Side-chain preferences of an antibody Fv against a biotin/lipoyl-containing protein

The site on this biotin/lipoyl-containing protein from Desulfobacterales poses a problem of mixed chemistry. Its strands and loops place acidic side chains and lysines among leucines, glycines, a proline and an alanine. A binder has to cover the nonpolar surface while compensating the neighbouring charges for any water it displaces.

The target sequence is: PKAPSAAPKAAVAAPRPVSAVGTGTVAAPIPGLILKINVAVGDTVTAGQTVAIMEAMKMENNLTCAVSGVVQEIRVQKGSEVATGDVIMIIA

The starting design, an antibody Fv, is: VH: EVKLVESGGGLVKPGGSLKLSCAASGFTLSDHDMSWIRQTPEKRLEWVATIFAGSSNAYYPDSVKGRFTISKDNARNTLYLQMSSLRSGDTALYYCTRRSKIELAIDVWGQGTTVTVSS VL: DVLMTQTPLSLPVSLGDQASISCRSSQSLVDSDGDNWLEWYLQKPGQSPKLLIYKGSNRFSGVPDRFSGSGSGTDFTLKISRVEAEDLGVYYCFQSFHWPKTFGSGTKLEIK

Co-folded model of the target and the binder:
Amino acid sequence: PKAPSAAPKAAVAAPRPVSAVGTGTVAAPIPGLILKINVAVGDTVTAGQTVAIMEAMKMENNLTCAVSGVVQEIRVQKGSEVATGDVIMIIA
Amino acid sequence: EVKLVESGGGLVKPGGSLKLSCAASGFTLSDHDMSWIRQTPEKRLEWVATIFAGSSNAYYPDSVKGRFTISKDNARNTLYLQMSSLRSGDTALYYCTRRSKIELAIDVWGQGTTVTVSS
Amino acid sequence: DVLMTQTPLSLPVSLGDQASISCRSSQSLVDSDGDNWLEWYLQKPGQSPKLLIYKGSNRFSGVPDRFSGSGSGTDFTLKISRVEAEDLGVYYCFQSFHWPKTFGSGTKLEIK
């Protein structure tokens, strides 16, 4: 299952998220209301993982992280209202 | 003591402009989402503007978008509503309001300031 | 916009009666955790509105236990078990889940 090896199989070789190590921010893509924070400071997260849920445009939107790492800071909580670009959390 | 005091209301002709102020005391204004809510002569309540605590970005309903601007001066602990292109339908008692951090509801209302738009 | 329909618009009561006020929303106000983003406010004559109930059923600090909120999703009720003179005024429901945030038209509680 290593990236450089020629993995033979198969059907389950669906693309898995490739872990991207680094510092990242999770920011609100649109204005809305934070409904859930799925992680805590100190948790390990993987790239593509949903870390928060927000209501916007009358539907629930998953907020995902772009990098793998450890949650360093969470700036919002359930009930926080956010605008486009507001930082939700920091991962390193 | 947590308190909000509005001022700057008055009589203005259609098409005119007016700037409302809201002095906050007993809390730091920038820690809360702040809103203007108006009460029409028919006693209906209508949300008209919010400024968000974190970003200081603003949001408006379509009825006032492009005509009203909410802003704040953190050094003076004061919220503002700049109103322009006023119409008779904007006649109302304008309340300054605070969103609580625990209940996530409007826990503080000012006494209101009256805006009358009349020819 | 989310339409908030209150009934009745006027509710005459005798002191000591039970009162019941309905609020119905055109969109659901319940989130996936089961929280309802619905508030009740009372505006007494000559005063600003004051918070009574948040998240559908929680009494705000200082609100007497004769006030209770119930309902979920689109249908909500405020009940007053024994109306007192200080309870008279206009009651508004308010939804804070969807932008723009919207109020009901109000229910005036008044003496028969």

Binder residues are marked HC for the heavy chain or LC for the light chain, and unmarked residues belong to the target. Numbering runs sequentially along each chain shown and follows no antibody scheme. All structures and effects are computed rather than measured, with each effect drawn from a comparison of predicted interfaces. Each variant is made from the best design so far, called the reference, and judged against it.

The replacement HC S55Y puts a tyrosine in CDR-H2, where the serine hydrogen bonds to target D86. On this prediction, it would make binding weaker. The variant cannot be placed reliably on the target, so its contacts are unknown. A large ring probably cannot present its hydroxyl where serine does, and the starting design remains the reference.

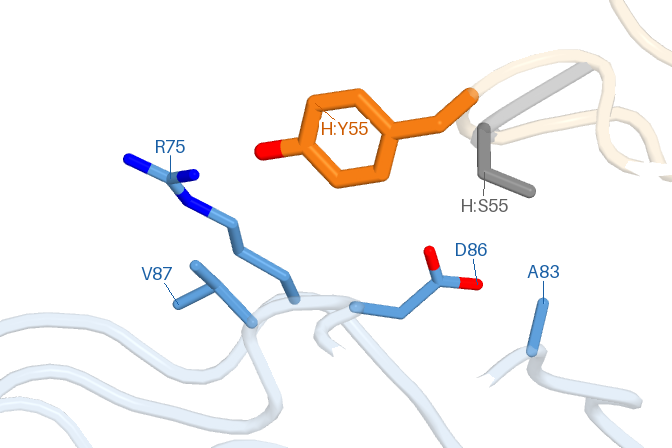
HC S55Y is overlaid on the reference pose near target R75, A83, D86 and V87, with the old side chain gray, the new one orange and target residues blue. Throughout, dashed lines are the polar contacts of just the one model drawn; the text follows the consensus of the predictions, so the two can differ.

LC K101T replaces a CDR-L3 lysine that forms a salt bridge with target E81. Set against the reference, this variant is a weaker predicted binder. Its binding geometry is uncertain, but threonine is short and neutral, so the likely cost is the loss of a positive partner for the glutamate. The lysine stays.

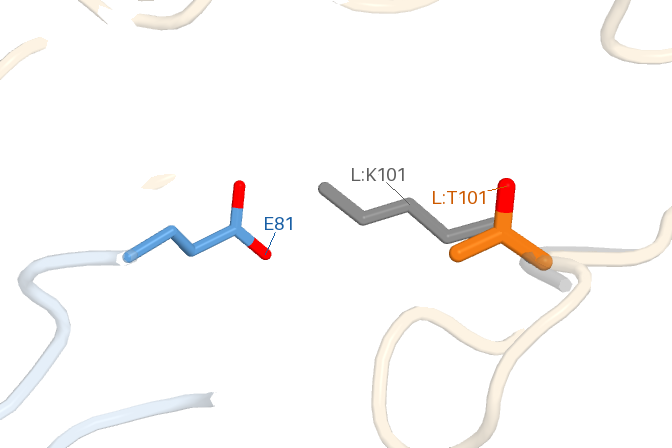
LC K101T is overlaid on the reference pose beside target E81.

LC F97D exchanges a CDR-L3 phenylalanine, which rests against target L33, L35 and E55, for aspartate. The variant's computed affinity decreases, and it is set aside. No dependable arrangement of the complex emerges. A carboxylate would be a poor cover for two leucines, and it could also repel E55.

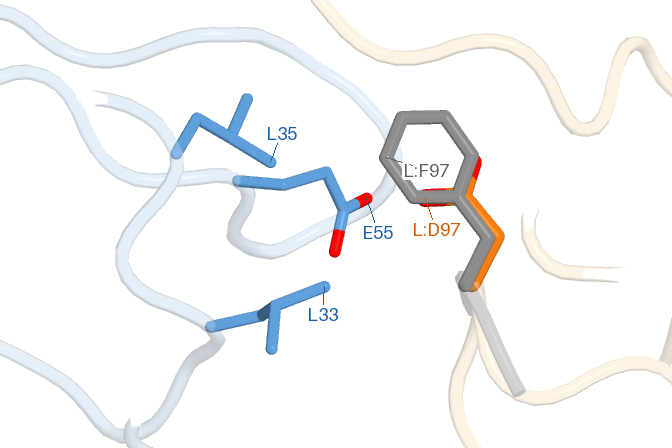
LC F97D is overlaid on the reference pose with target L33, L35 and E55.

LC W99F substitutes phenylalanine for a CDR-L3 tryptophan that lies against target E81. For this replacement, the model expects binding to rise. The phenylalanine keeps the E81 contact and adds one with G32, although LC D31 loses its packing against L35 and LC S32 loses its backbone hydrogen bond to E60. Glycine leaves the target backbone exposed, and the smaller ring may settle against it more easily. This variant becomes the reference.

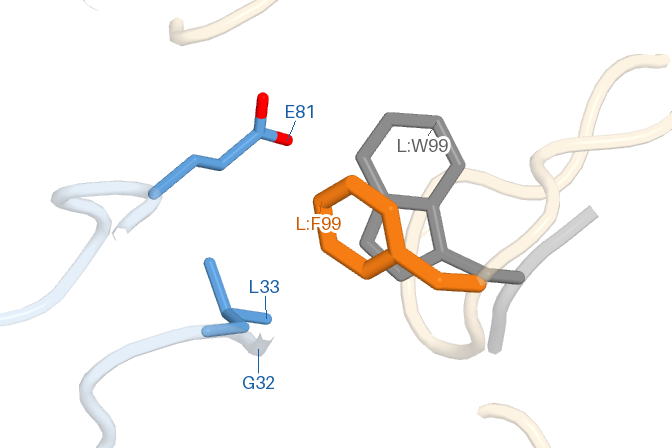
LC W99F is shown with target G32, L33 and E81.

LC F99V changes that same phenylalanine, now touching target G32 and E81, to valine. Here the call is that predicted binding is down. The model gives no trustworthy placement for the variant. Taken together, the three residues tried suggest that a single flat ring suits this space, with tryptophan too bulky and valine too short. Phenylalanine is kept.

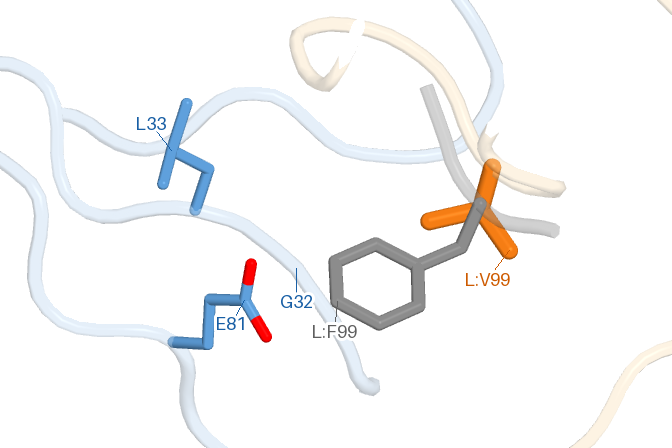
LC F99V is shown with target G32, L33 and E81.

HC R99Y replaces a CDR-H3 arginine that hydrogen bonds to the backbone of target G79, lies along E81 and forms a salt bridge with it. On this prediction, binding would be much weaker, so the arginine stays. The tyrosine's contacts cannot be assigned with confidence. It probably fails to reproduce the combination of reach, positive charge and hydrogen bond donors that lets arginine serve both target residues.

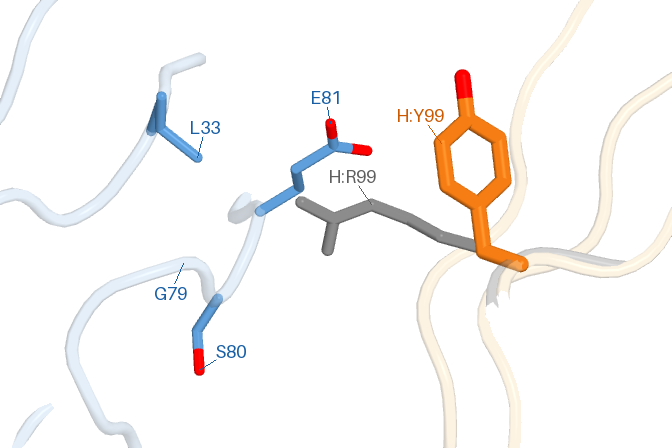
HC R99Y is overlaid on the reference pose with target L33, G79, S80 and E81.

HC A58I enlarges a CDR-H2 alanine that only grazes target A83. Compared with the reference, the variant is modelled as a far weaker binder and is dropped. It has no well-defined bound position, and the alanine's marginal contact does not explain so large a loss. One possibility is that the branched side chain disturbs the shape of the binder's own loop.

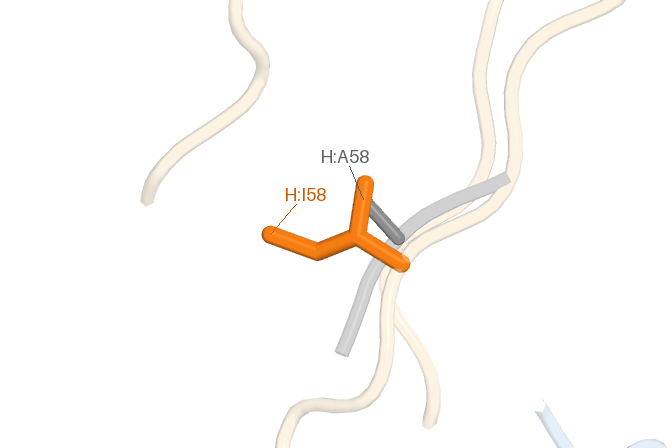
HC A58I is overlaid on the reference pose, with no target residue near enough to draw.

HC S55G removes the side chain of the CDR-H2 serine that touches target D86 and hydrogen bonds to it. The variant's predicted affinity decreases. Glycine makes no consistent contact with the target and may also loosen the loop. Since tyrosine fares poorly here too, the position seems to favor a small hydroxyl-bearing side chain, and serine is retained.

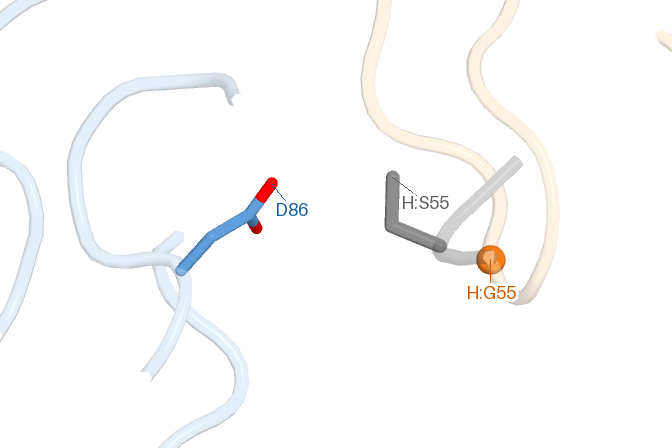
HC S55G is shown with target D86.

HC D33E lengthens a CDR-H1 aspartate that sits close to the like charge of target E81. The model expects binding to fall, and the reference is unchanged. Where the glutamate would lie is unclear. It keeps the negative charge, and its extra methylene may carry that charge nearer to E81 or crowd the residues around it.

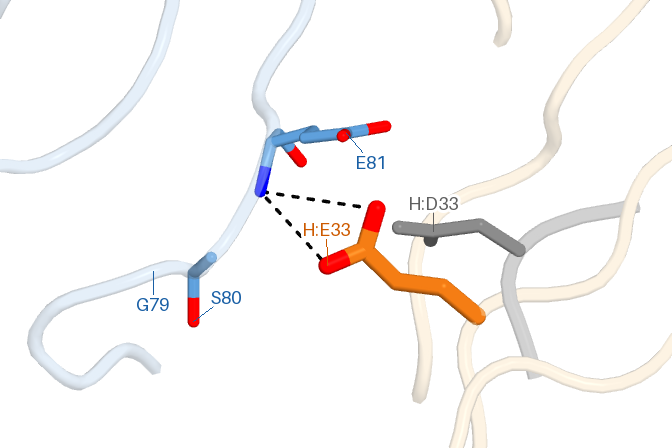
HC D33E is shown with target G79, S80 and E81.

HC L104G puts glycine in place of a CDR-H3 leucine that sits against target G79. The prediction here is that binding is sharply down. The complex is too uncertain to yield new contacts. Because G79 has no side chain, the binder probably has to supply the bulk that fills this spot, which a second glycine cannot do. The leucine stays.

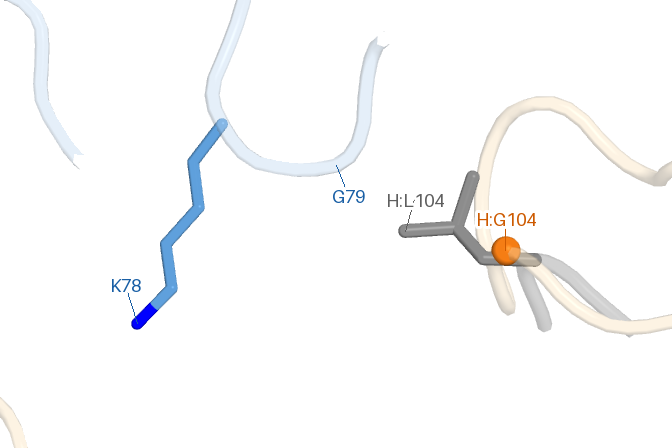
HC L104G is shown with target K78 and G79.

LC F97S puts serine at the CDR-L3 position where phenylalanine covers target L33, L35 and E55. On this prediction, the replacement would make binding much weaker, and it is not kept. The model does not settle on a bound arrangement. Both serine and aspartate give up a broad nonpolar face, so lost packing is a likelier common cause than charge repulsion. The contacts do not explain the size of the loss with serine.

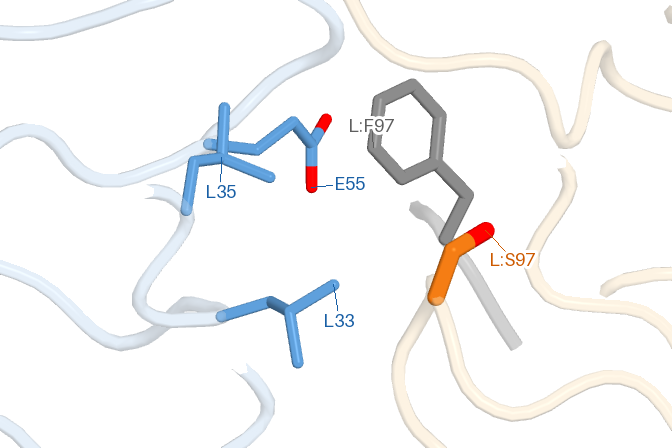
LC F97S is shown with target L33, L35 and E55.

LC Q27D introduces aspartate in CDR-L1, where glutamine touches target K58. Set against the reference, the variant is a stronger predicted binder. The aspartate preserves that contact and adds a salt bridge to the lysine. The gain plausibly comes from giving an existing neighbour a complementary charge, with no contact lost elsewhere. The new reference carries LC Q27D along with LC W99F.

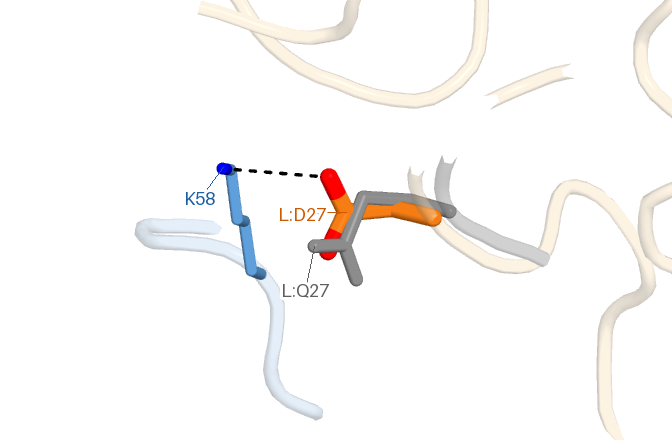
LC Q27D is shown with target K58.

LC W37Y swaps a CDR-L1 tryptophan spanning target L33 and G79 for tyrosine. The variant's modelled affinity decreases. Tyrosine still meets L33 but no longer reaches G79, and HC S55 loses its packing against D86. The wider indole appears necessary to cover both target residues, so tryptophan is kept. The benefit of a smaller ring at LC position 99 does not seem to transfer here.

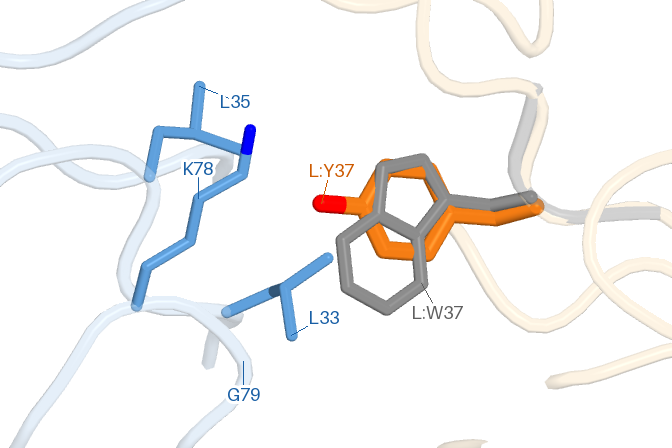
LC W37Y is shown with target L33, L35, K78 and G79.

HC F52P places proline in CDR-H2, where phenylalanine lies across target E81, V82 and A83. For this replacement, the model expects binding to rise substantially. Proline touches the same three residues, and the differences appear around it. HC N57 gains a hydrogen bond to the backbone of T84, while HC Y59 gains a hydrogen bond to E81 and packing against A83. Packing is lost between HC S55 and D86 and between HC N57 and A83. The compact, rigid proline may shape the loop so that its neighbours meet the target more favorably. This variant becomes the reference.

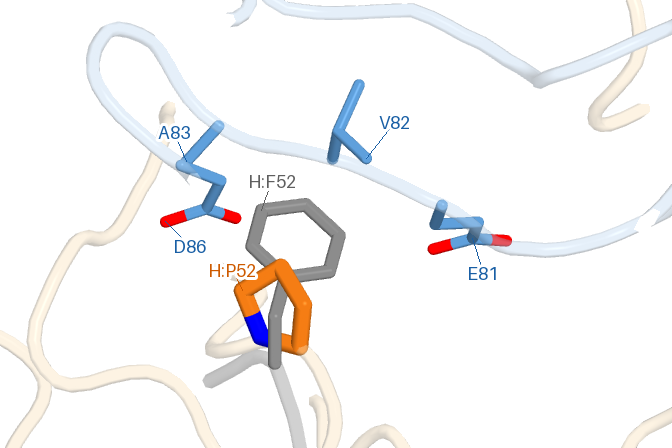
HC F52P is shown with target E81, V82, A83 and D86.

HC R99Q substitutes glutamine for the CDR-H3 arginine, which still pairs with target E81 and hydrogen bonds to the G79 backbone. The call is that predicted binding is far down, and the arginine is retained. No reliable picture of the new contacts is available. Glutamine can donate hydrogen bonds but, like tyrosine, is neutral, which suggests that the charge and geometry of the guanidinium group matter here.

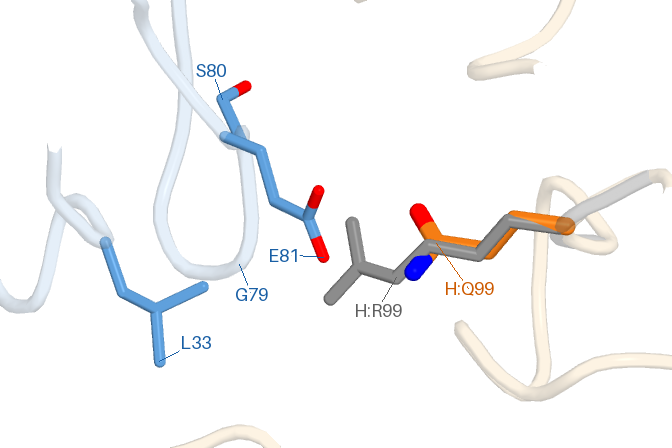
HC R99Q is overlaid on the reference pose with target L33, G79, S80 and E81.

LC H98N changes a CDR-L3 histidine that hydrogen bonds to target E55 and leans on K58. On this prediction, binding would be about the same. Asparagine keeps the K58 contact and hydrogen bonds to that residue's backbone in place of E55, while HC N57 loses its bond to the T84 backbone. These changes seem to roughly balance, and the reference keeps its histidine.

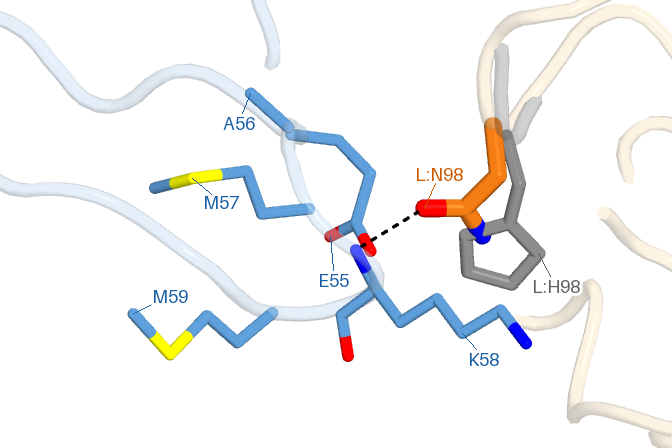
LC H98N is shown with target E55, A56, M57, K58 and M59.

HC Y59F removes the hydroxyl from a CDR-H2 tyrosine that rests on target P31 and A83 and hydrogen bonds to E81. Against the reference, the variant is predicted to be a stronger binder, and it is carried forward. Phenylalanine keeps both nonpolar contacts and gives up the hydrogen bond. E81 already has partners in HC R99 and LC K101, so the hydroxyl may cost more to strip of water than its bond returns, although the contacts alone do not establish this.

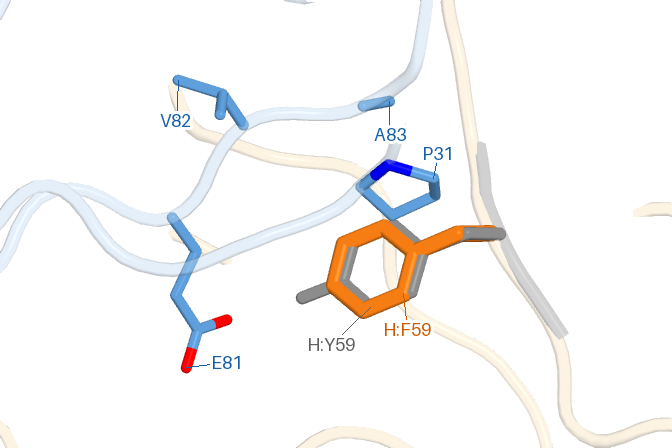
HC Y59F is shown with target P31, E81, V82 and A83.

The best design overall combines HC F52P, HC Y59F, LC Q27D and LC W99F. It is predicted to bind far more strongly than the starting design, and its interface is modelled with confidence.

Its sequence is: VH: EVKLVESGGGLVKPGGSLKLSCAASGFTLSDHDMSWIRQTPEKRLEWVATIPAGSSNAFYPDSVKGRFTISKDNARNTLYLQMSSLRSGDTALYYCTRRSKIELAIDVWGQGTTVTVSS VL: DVLMTQTPLSLPVSLGDQASISCRSSDSLVDSDGDNWLEWYLQKPGQSPKLLIYKGSNRFSGVPDRFSGSGSGTDFTLKISRVEAEDLGVYYCFQSFHFPKTFGSGTKLEIK

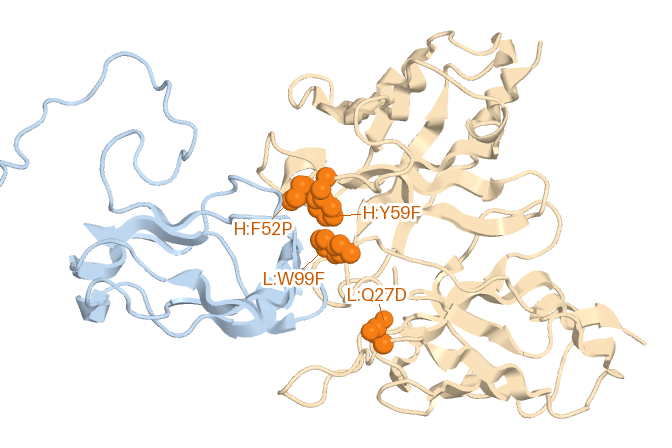
The whole final complex is shown with the target pale blue, the binder pale orange and the side chains that differ from the start as orange spheres.

The predictions favor a binder that matches this target's charges locally. Target E81 calls for positive partners, namely lysine at LC 101 and especially arginine at HC 99, which also bonds to the G79 backbone. The target's lysines suit acids, with aspartate at LC 27 pairing with K58. LC D31, LC D33 and LC D35 form salt bridges with K78, though no variant tests them. Near D86 the preference is for serine at HC 55, while LC 98 accepts histidine or asparagine about equally.

For packing, the predictions favor side chains sized to each patch. These are phenylalanine at LC 97 and tryptophan at LC 37 over target L33, leucine at HC 104 against G79, and phenylalanines at LC 99 and HC 59 over the surface formed by P31, G32 and A83. Proline at HC 52 gives the largest predicted gain, probably through its effect on the surrounding loop.

The predictions argue against neutralizing the partners of E81, lengthening the nearby acid at HC 33, or trading the nonpolar side chains at LC 97, LC 99 and HC 104 for small ones. They also disfavor tyrosine at LC 37, glycine at HC 55, and the added bulk tried at HC 55 and HC 58, even though the latter position hardly meets the target.